The target was TrbH, a conjugal transfer protein from Photobacterium.

Target sequence: MKRVLFLLALLLGGCASYDADKYGNYNDVVLTDFEAKIIANDITHYLQQTIGVKGVINLNRDNSTFARVLDETLRYSGIGVTQQQAIYPEVNYRIEQLNQSQFVVTIIIGKGHFSKIWALVDNKLVPLPTRTIFGGRELGY

Starting nanobody sequence: QLQLVESGGGLVQAGGSMRLSCAASRNSDYILMGWHRQAPGKQRELVANIEYGEIDYADSVKGRFTISRDNTKNTVYLQMNSLKVEDTAVYYCAARVRGSVRTYWGQGTQVTVSS

The predicted pose of the binder on its target:
Amino acid sequence: MKRVLFLLALLLGGCASYDADKYGNYNDVVLTDFEAKIIANDITHYLQQTIGVKGVINLNRDNSTFARVLDETLRYSGIGVTQQQAIYPEVNYRIEQLNQSQFVVTIIIGKGHFSKIWALVDNKLVPLPTRTIFGGRELGY
Amino acid sequence: QLQLVESGGGLVQAGGSMRLSCAASRNSDYILMGWHRQAPGKQRELVANIEYGEIDYADSVKGRFTISRDNTKNTVYLQMNSLKVEDTAVYYCAARVRGSVRTYWGQGTQVTVSS
């Protein structure tokens, strides 16, 4: 079940061109600033639990609203954000539409993955209760 | 089916100005309308978004570009001033309708800035 959602998310292409290999990030959902903050806060909590509240990461920042909001949110939390420093883990993200009301957010740290599905319910962005972790430390239920 | 149609692209000299327009084919509650661009060999990047009255610009265009929308025509505009060769790209309109996370994209319009 979790792996089926992951595979489905990987197969959902079909937007204008996107070079995920160049930056390692993908985003085919244009988030509002408020939605981006909700998701960035959730990711920040995951990273604090995975690499520690004083952890340092490499973020390959692209030129999206979400990349800016994520960078700002991580820095406010006290997580160090650098680029291309060999001693720190590389972090990439993917934001992929599943259907009209749902999208998946995947955080990639080294060979590990953490995925969460988000849905619009009554015009509110809420996470679904199931989380998918592959190759990394499992968080939540 | 919702369609977004861009217009106004073309060739312009560096330092010049150009205005892009994007019209949506349906009268809907658009929570977000905006512009993205893609230069050859590069990832598509944000240029500007307008969410009702909240505006977000990419750092590279701030102070030079202005986004606006006419809700009565379901149209979003991009006024581009002080154009640079680096602004050369295909410009795409994007929109989201309330109640959906789906992003609709236009076909794109070429903007070419010559030195």

The site on TrbH spanned the stretch from Val30 to Glu35, a helix carrying Thr65 and Arg68, and the strands and loops around Gln100, Phe103, Leu120 and Asn123. Numbering runs sequentially along each chain, without an antibody scheme. All structures and outcomes here came from computer prediction, and none was measured in an experiment.

## Design 1: Arg98Ser and Arg102Gln

Two arginines in the starting nanobody's CDR3 were replaced: Arg98, which rested against target Asn123, and Arg102, which lay against target Gln97 and Gln100. The pair of mutations was predicted to improve binding, and this design became the current lead.

Binder Ser98 now hydrogen-bonded to target Asn123, and binder Gln102 to target Gln97. Shorter, neutral side chains may have met these amides more easily, though neither mutation was tested alone.

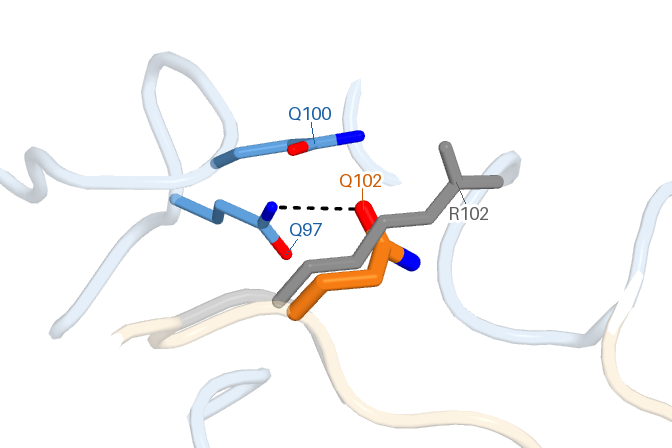
Arg102Gln beside target Gln97 and Gln100, with the old side chain gray, the new one orange and target residues blue. These views use one predicted model apiece and draw its polar contacts as dashes; some don't hold up in repeat predictions, and the text doesn't count them.

## Design 2: Arg96Ser, Ser98Val and Thr103Arg

Binder Arg96 had formed a salt bridge with target Glu35 and a hydrogen bond to the backbone of target Val30. Binder Ser98 had bonded to target Asn123, and binder Thr103 had leaned on target Val30. Changing all three was predicted to impair binding severely, so the lead stood.

The nanobody could no longer be placed reliably. Serine lacks arginine's reach and charge, which is one plausible cause among the three mutations.

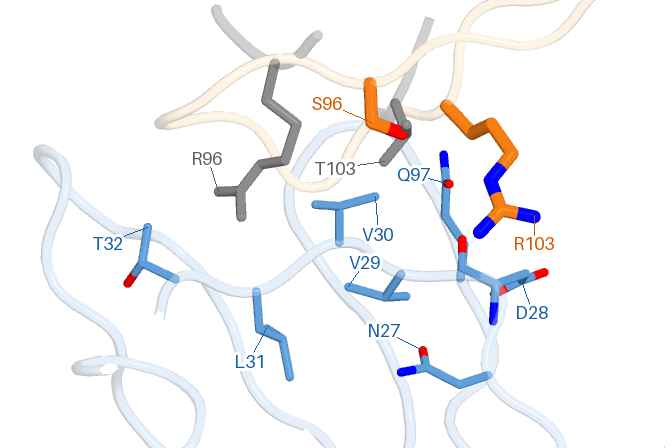
Thr103Arg and Arg96Ser near target Val29, Val30 and Thr32.

## Design 3: Glu51Tyr and Gln102Tyr

Tyrosines replaced binder Glu51, which touched target Thr32 and Asp33 and bonded to the latter's backbone, and binder Gln102, which bonded to target Gln97. The prediction was a less stable complex, and neither was kept.

Binder Tyr51 preserved the glutamate's contacts, but binder Tyr102 merely rested on target Gln97. A hydrogen bond from binder Asn49 to target Thr65 also disappeared, so lost polar contacts may explain the decline.

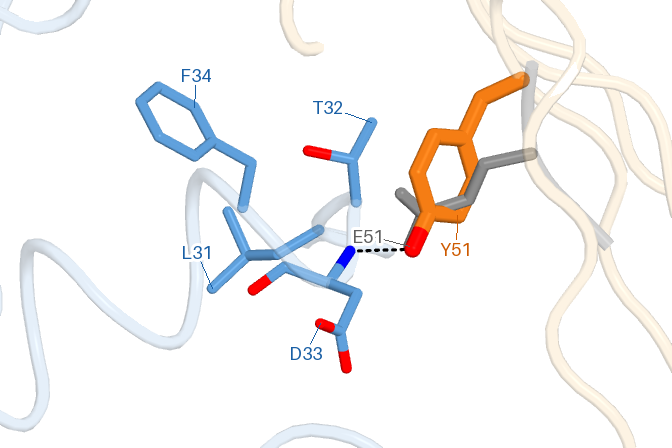
Glu51Tyr alongside target Leu31 through Phe34.

## Design 4: Leu32Ile and Glu51Leu

In CDR1, Leu32 had covered target Val30 and Thr32, while CDR2's Glu51 held the backbone of target Asp33. These mutations were predicted to impair binding and were dropped.

Binder Ile32 reached only target Val30, and binder Leu51 only target Thr32. Branching close to the backbone probably suited the first position less well, while the second lost its hydrogen bond.

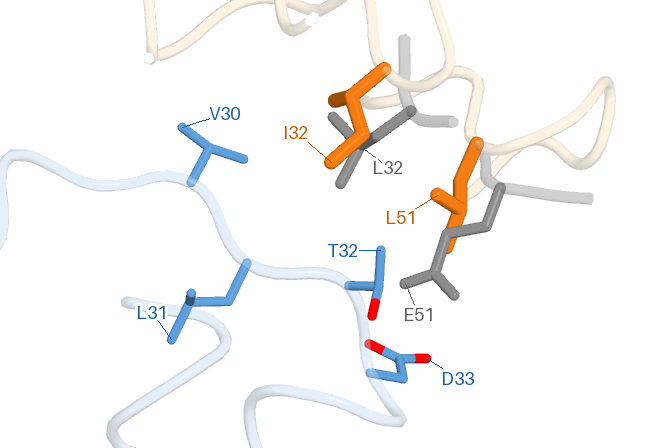
Leu32Ile and Glu51Leu with target Val30 through Asp33.

## Design 5: Leu32His, Gln102Asn and Thr103Tyr

Binder Leu32 and Thr103 had both contacted target Val30, and binder Gln102 had bonded to target Gln97. Their replacement was predicted to destabilize the complex greatly, leaving the lead in place.

No dependable arrangement emerged to inspect. A polar histidine and a bulky tyrosine may have fitted poorly around the target's small hydrophobic valine.

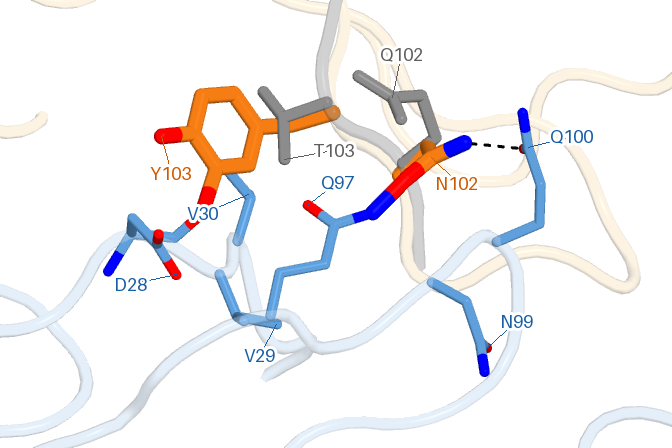
Thr103Tyr and Gln102Asn with target Val30, Gln97 and Gln100.

## Design 6: Glu51Asp, Glu54Arg and Val101Leu

Binder Glu51 had contacted target Thr32 and Asp33, and binder Glu54 had sat near that aspartate's like charge. Binder Val101 had nestled against target Phe103 and Leu120, pairing backbones with target Gln100. Together the mutations were predicted to stabilize the complex, and all three passed into the new lead.

Binder Arg54 formed a salt bridge with target Asp33, although it also approached the positive target Lys37. Binder Asp51 and Leu101 retained their predecessors' main contacts. Turning repulsion into attraction seems the likeliest benefit, apparently outweighing two lost CDR3 hydrogen bonds, but that change was not isolated.

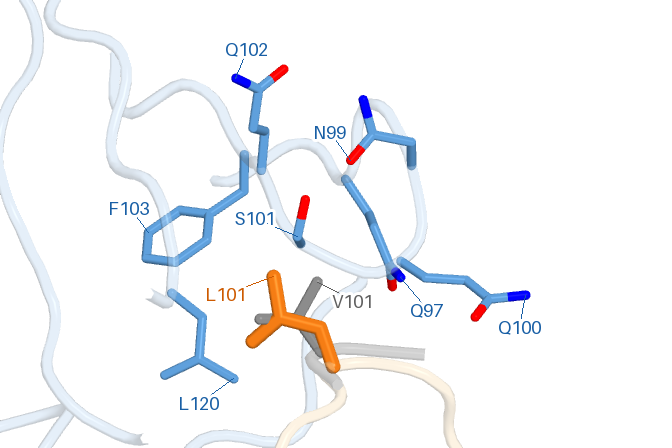
Val101Leu among target Gln100, Phe103 and Leu120.

## Design 7: Arg96Glu and Ser100Asp

Acidic residues replaced binder Arg96, the partner of target Val30 and Glu35, and binder Ser100, which only grazed target Gln100 and Leu120. Predicted binding fell sharply, and the design was set aside.

The model found no convincing way to seat it. Putting a negative charge opposite target Glu35 would be expected to turn the salt bridge into repulsion.

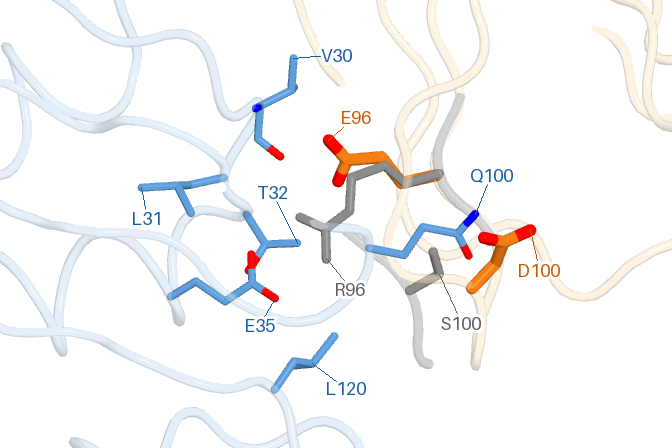
Arg96Glu and Ser100Asp laid onto the lead's pose, near target Val30, Glu35 and Gln100.

## Design 8: Ile31Val, Ser100Gly and Leu101Ile

Binder Ile31 and Ser100 had made only glancing contacts, whereas binder Leu101 sat against target Phe103 and Leu120. This combination was predicted to impair binding and went no further.

Binder Ile101 kept that patch, and binder Gln102 regained its hydrogen bond to target Gln97, so the contacts do not explain the loss. Glycine may have made CDR3 more flexible.

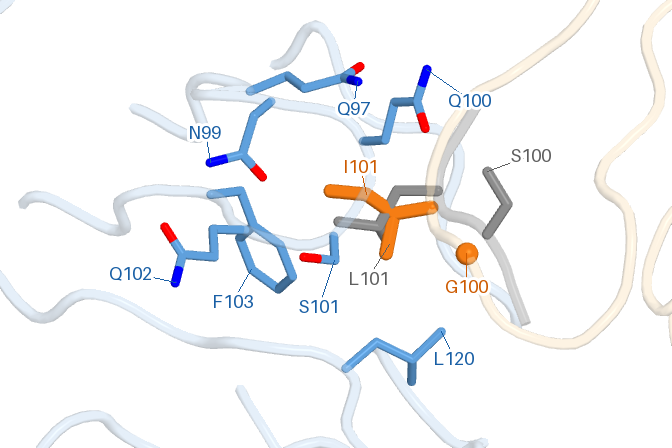
Leu101Ile and Ser100Gly beside target Gln100, Phe103 and Leu120.

## Design 9: Asp51Arg, Tyr52Ile and Arg96Ser

Binder Asp51 and Tyr52 had lain against target Thr32, and binder Arg96 had linked target Val30 and Glu35. The complex was predicted to be far less stable, so the lead was retained.

Its geometry was too uncertain to read. Every design lacking binder Arg96 had now fared very poorly, which suggests an anchoring role, although other mutations always accompanied its loss.

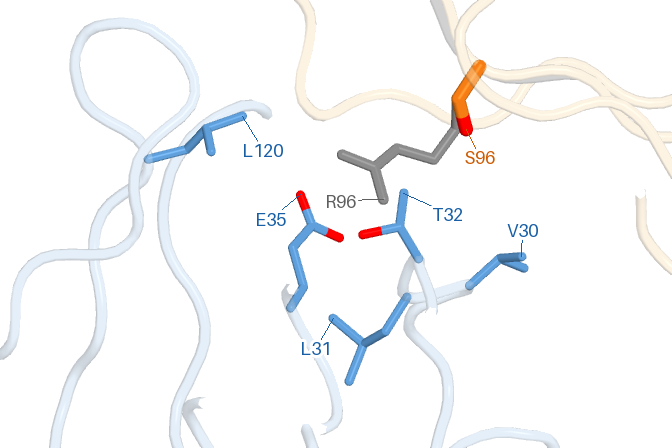
Arg96Ser superimposed on the lead's pose, with target Val30, Thr32 and Glu35.

## Design 10: Ile31Pro, Tyr52Asn and Leu101Val

Target Thr32 had been brushed by binder Ile31 and covered by binder Tyr52, while binder Leu101 occupied the patch at target Phe103. The three mutations were predicted to destabilize the complex and were not adopted.

Binder Pro31 made no consistent contact, and binder Asn52 hardly reached target Thr32. Since binder Val101 held its patch and CDR3 gained hydrogen bonds, the cost more likely came from losing the aromatic ring or constraining CDR1 with proline.

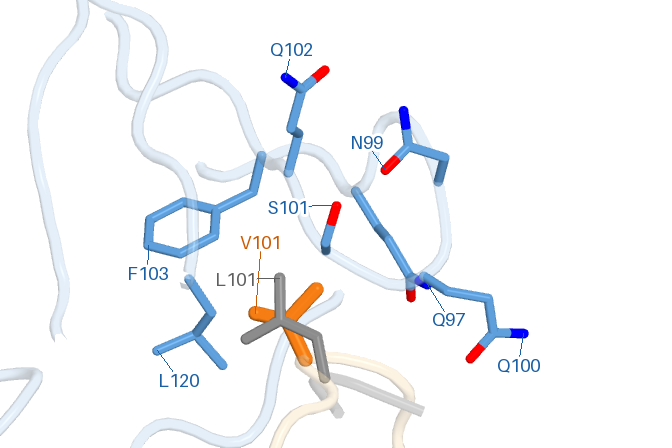
Leu101Val with target Gln97, Phe103 and Leu120.

## Design 11: Asn49Lys and Leu101Val

Binder Leu101, against target Phe103 and Leu120, was shortened again, and lysine replaced binder Asn49, which had skimmed target Val30 and Thr65. Predicted binding was essentially unchanged, and the lead stayed.

Binder Lys49 settled against target Thr65, and binder Val101 behaved as in Design 10. Unless the two effects cancelled, valine served about as well as leucine.

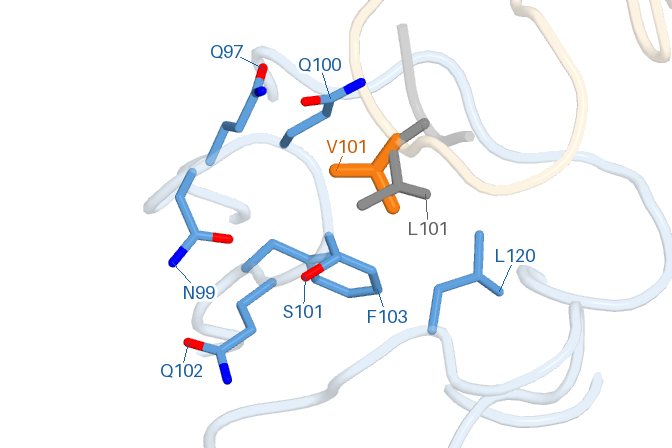
Leu101Val facing target Gln100, Ser101 and Phe103.

## Design 12: Leu32Asn, Asn49Asp and Ser100Asp

Binder Leu32 had spanned target Val30 and Thr32, while binder Asn49 and Ser100 touched the target only lightly. These replacements were predicted to impair binding drastically and were discarded.

No trustworthy pose remained. Asparagine probably removed hydrophobic cover from target Val30, and the two new carboxylates may have been costly to bury.

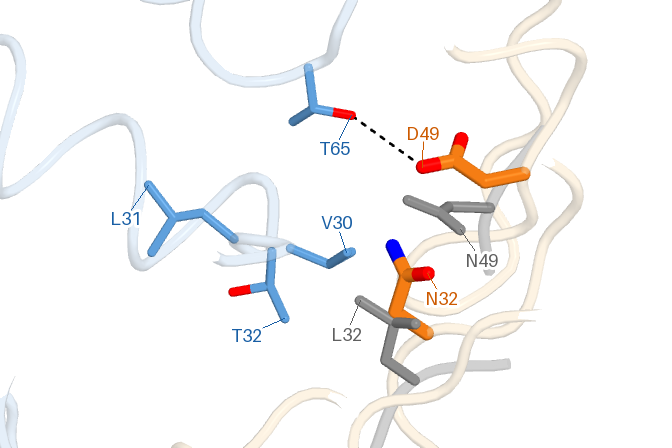
Leu32Asn and Asn49Asp near target Val30, Thr32 and Thr65.

## Design 13: Ser98Arg and Leu101Ile

Binder Ser98 had hydrogen-bonded to target Asn123, and binder Leu101 had rested on target Phe103 and Leu120. The mutations left predicted stability about level, so the lead did not change.

Binder Arg98 touched target Asn123 without the bond, while binder Ile101 additionally reached target Val29 and Gln97. Hydrogen bonds regained by the neighbouring binder Ser100 and Gln102 may have compensated. Isoleucine thus looked tolerable, pointing to the other mutations in Design 8.

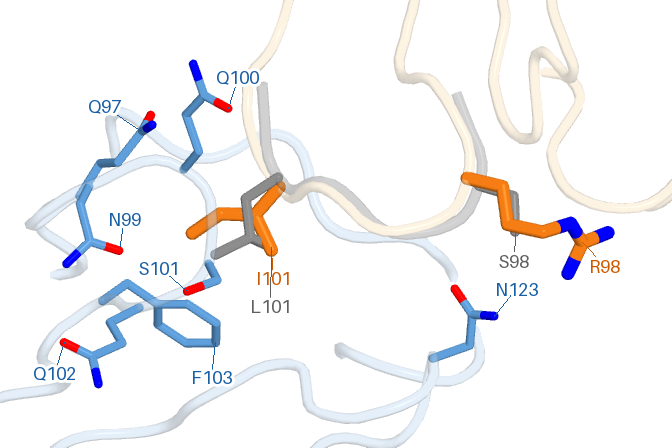
Leu101Ile and Ser98Arg with target Gln97, Phe103 and Asn123.

## Design 14: Leu32Val and Arg54Gly

Smaller residues replaced binder Leu32, on target Val30 and Thr32, and binder Arg54, paired with target Asp33. This was predicted to impair binding, and the lead held.

Binder Val32 contacted only target Val30, and binder Gly54 had no lasting partner. Both the shorter reach and the missing salt bridge could have contributed.

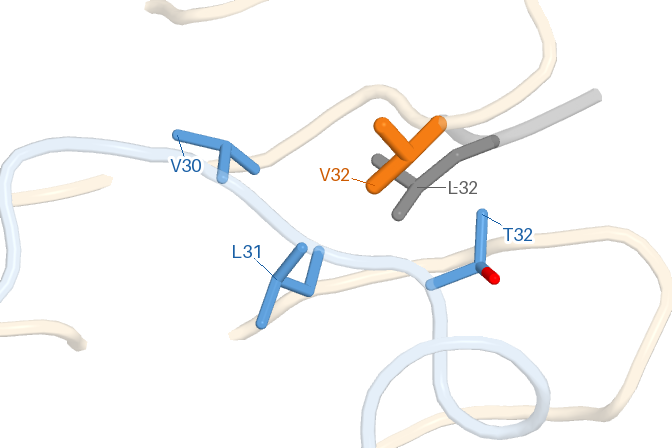
Leu32Val next to target Val30, Leu31 and Thr32.

## Design 15: Tyr52Gln, Ser98Gln and Gly99Ser

Binder Tyr52 had leaned on target Thr32, while binder Ser98 and the backbone of binder Gly99 bonded to target Asn123. The set was predicted to destabilize the complex and was not carried forward.

Binder Gln52 lost steady contact and binder Gln98 touched target Asn123 without bonding, though binder Ser99 preserved the backbone bond. As in Design 10, removing the tyrosine was a plausible cost.

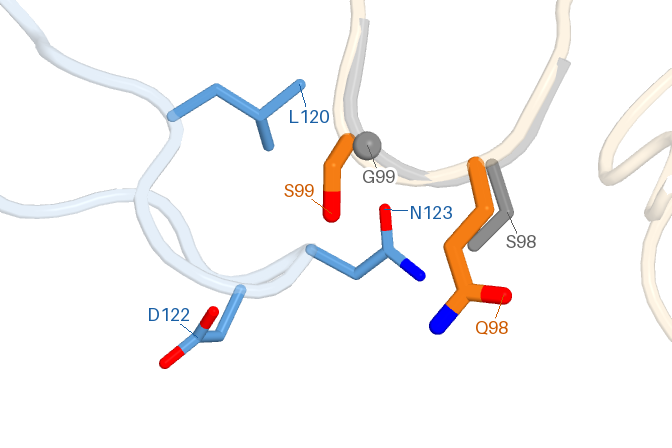
Gly99Ser and Ser98Gln near target Leu120, Asp122 and Asn123.

## The resulting nanobody

Design 6 was the best overall, with predicted binding far better than the start's and an interface modelled with moderate confidence. It carried Glu51Asp, Glu54Arg, Arg98Ser, Val101Leu and Arg102Gln.

Final sequence: QLQLVESGGGLVQAGGSMRLSCAASRNSDYILMGWHRQAPGKQRELVANIDYGRIDYADSVKGRFTISRDNTKNTVYLQMNSLKVEDTAVYYCAARVSGSLQTYWGQGTQVTVSS

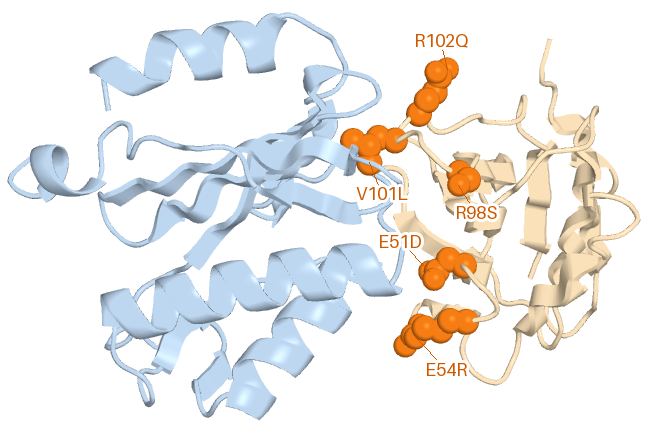
The whole final complex, with the target pale blue, the binder pale orange and side chains that differ from the start as orange spheres.

The predictions favored a binder that surrounds target Val30 and Thr32 with its Leu32, Tyr52, Thr103 and Trp105. They also favored complementary charges: binder Arg96 opposite target Glu35 and binder Arg54 opposite target Asp33, alongside the unvaried pairing of binder Asp56 with target Arg68. Binder position 101 suited an aliphatic side chain against target Phe103 and Leu120, with leucine, valine and isoleucine all apparently acceptable. Serine at binder position 98 supplied a hydrogen bond to target Asn123 but seemed replaceable.

Because the mutations came in groups, these assignments remain inferences. The predictions argued most strongly against removing binder Arg96, making binder position 32 polar, or putting bulk at its position 103 or aspartate at its position 100.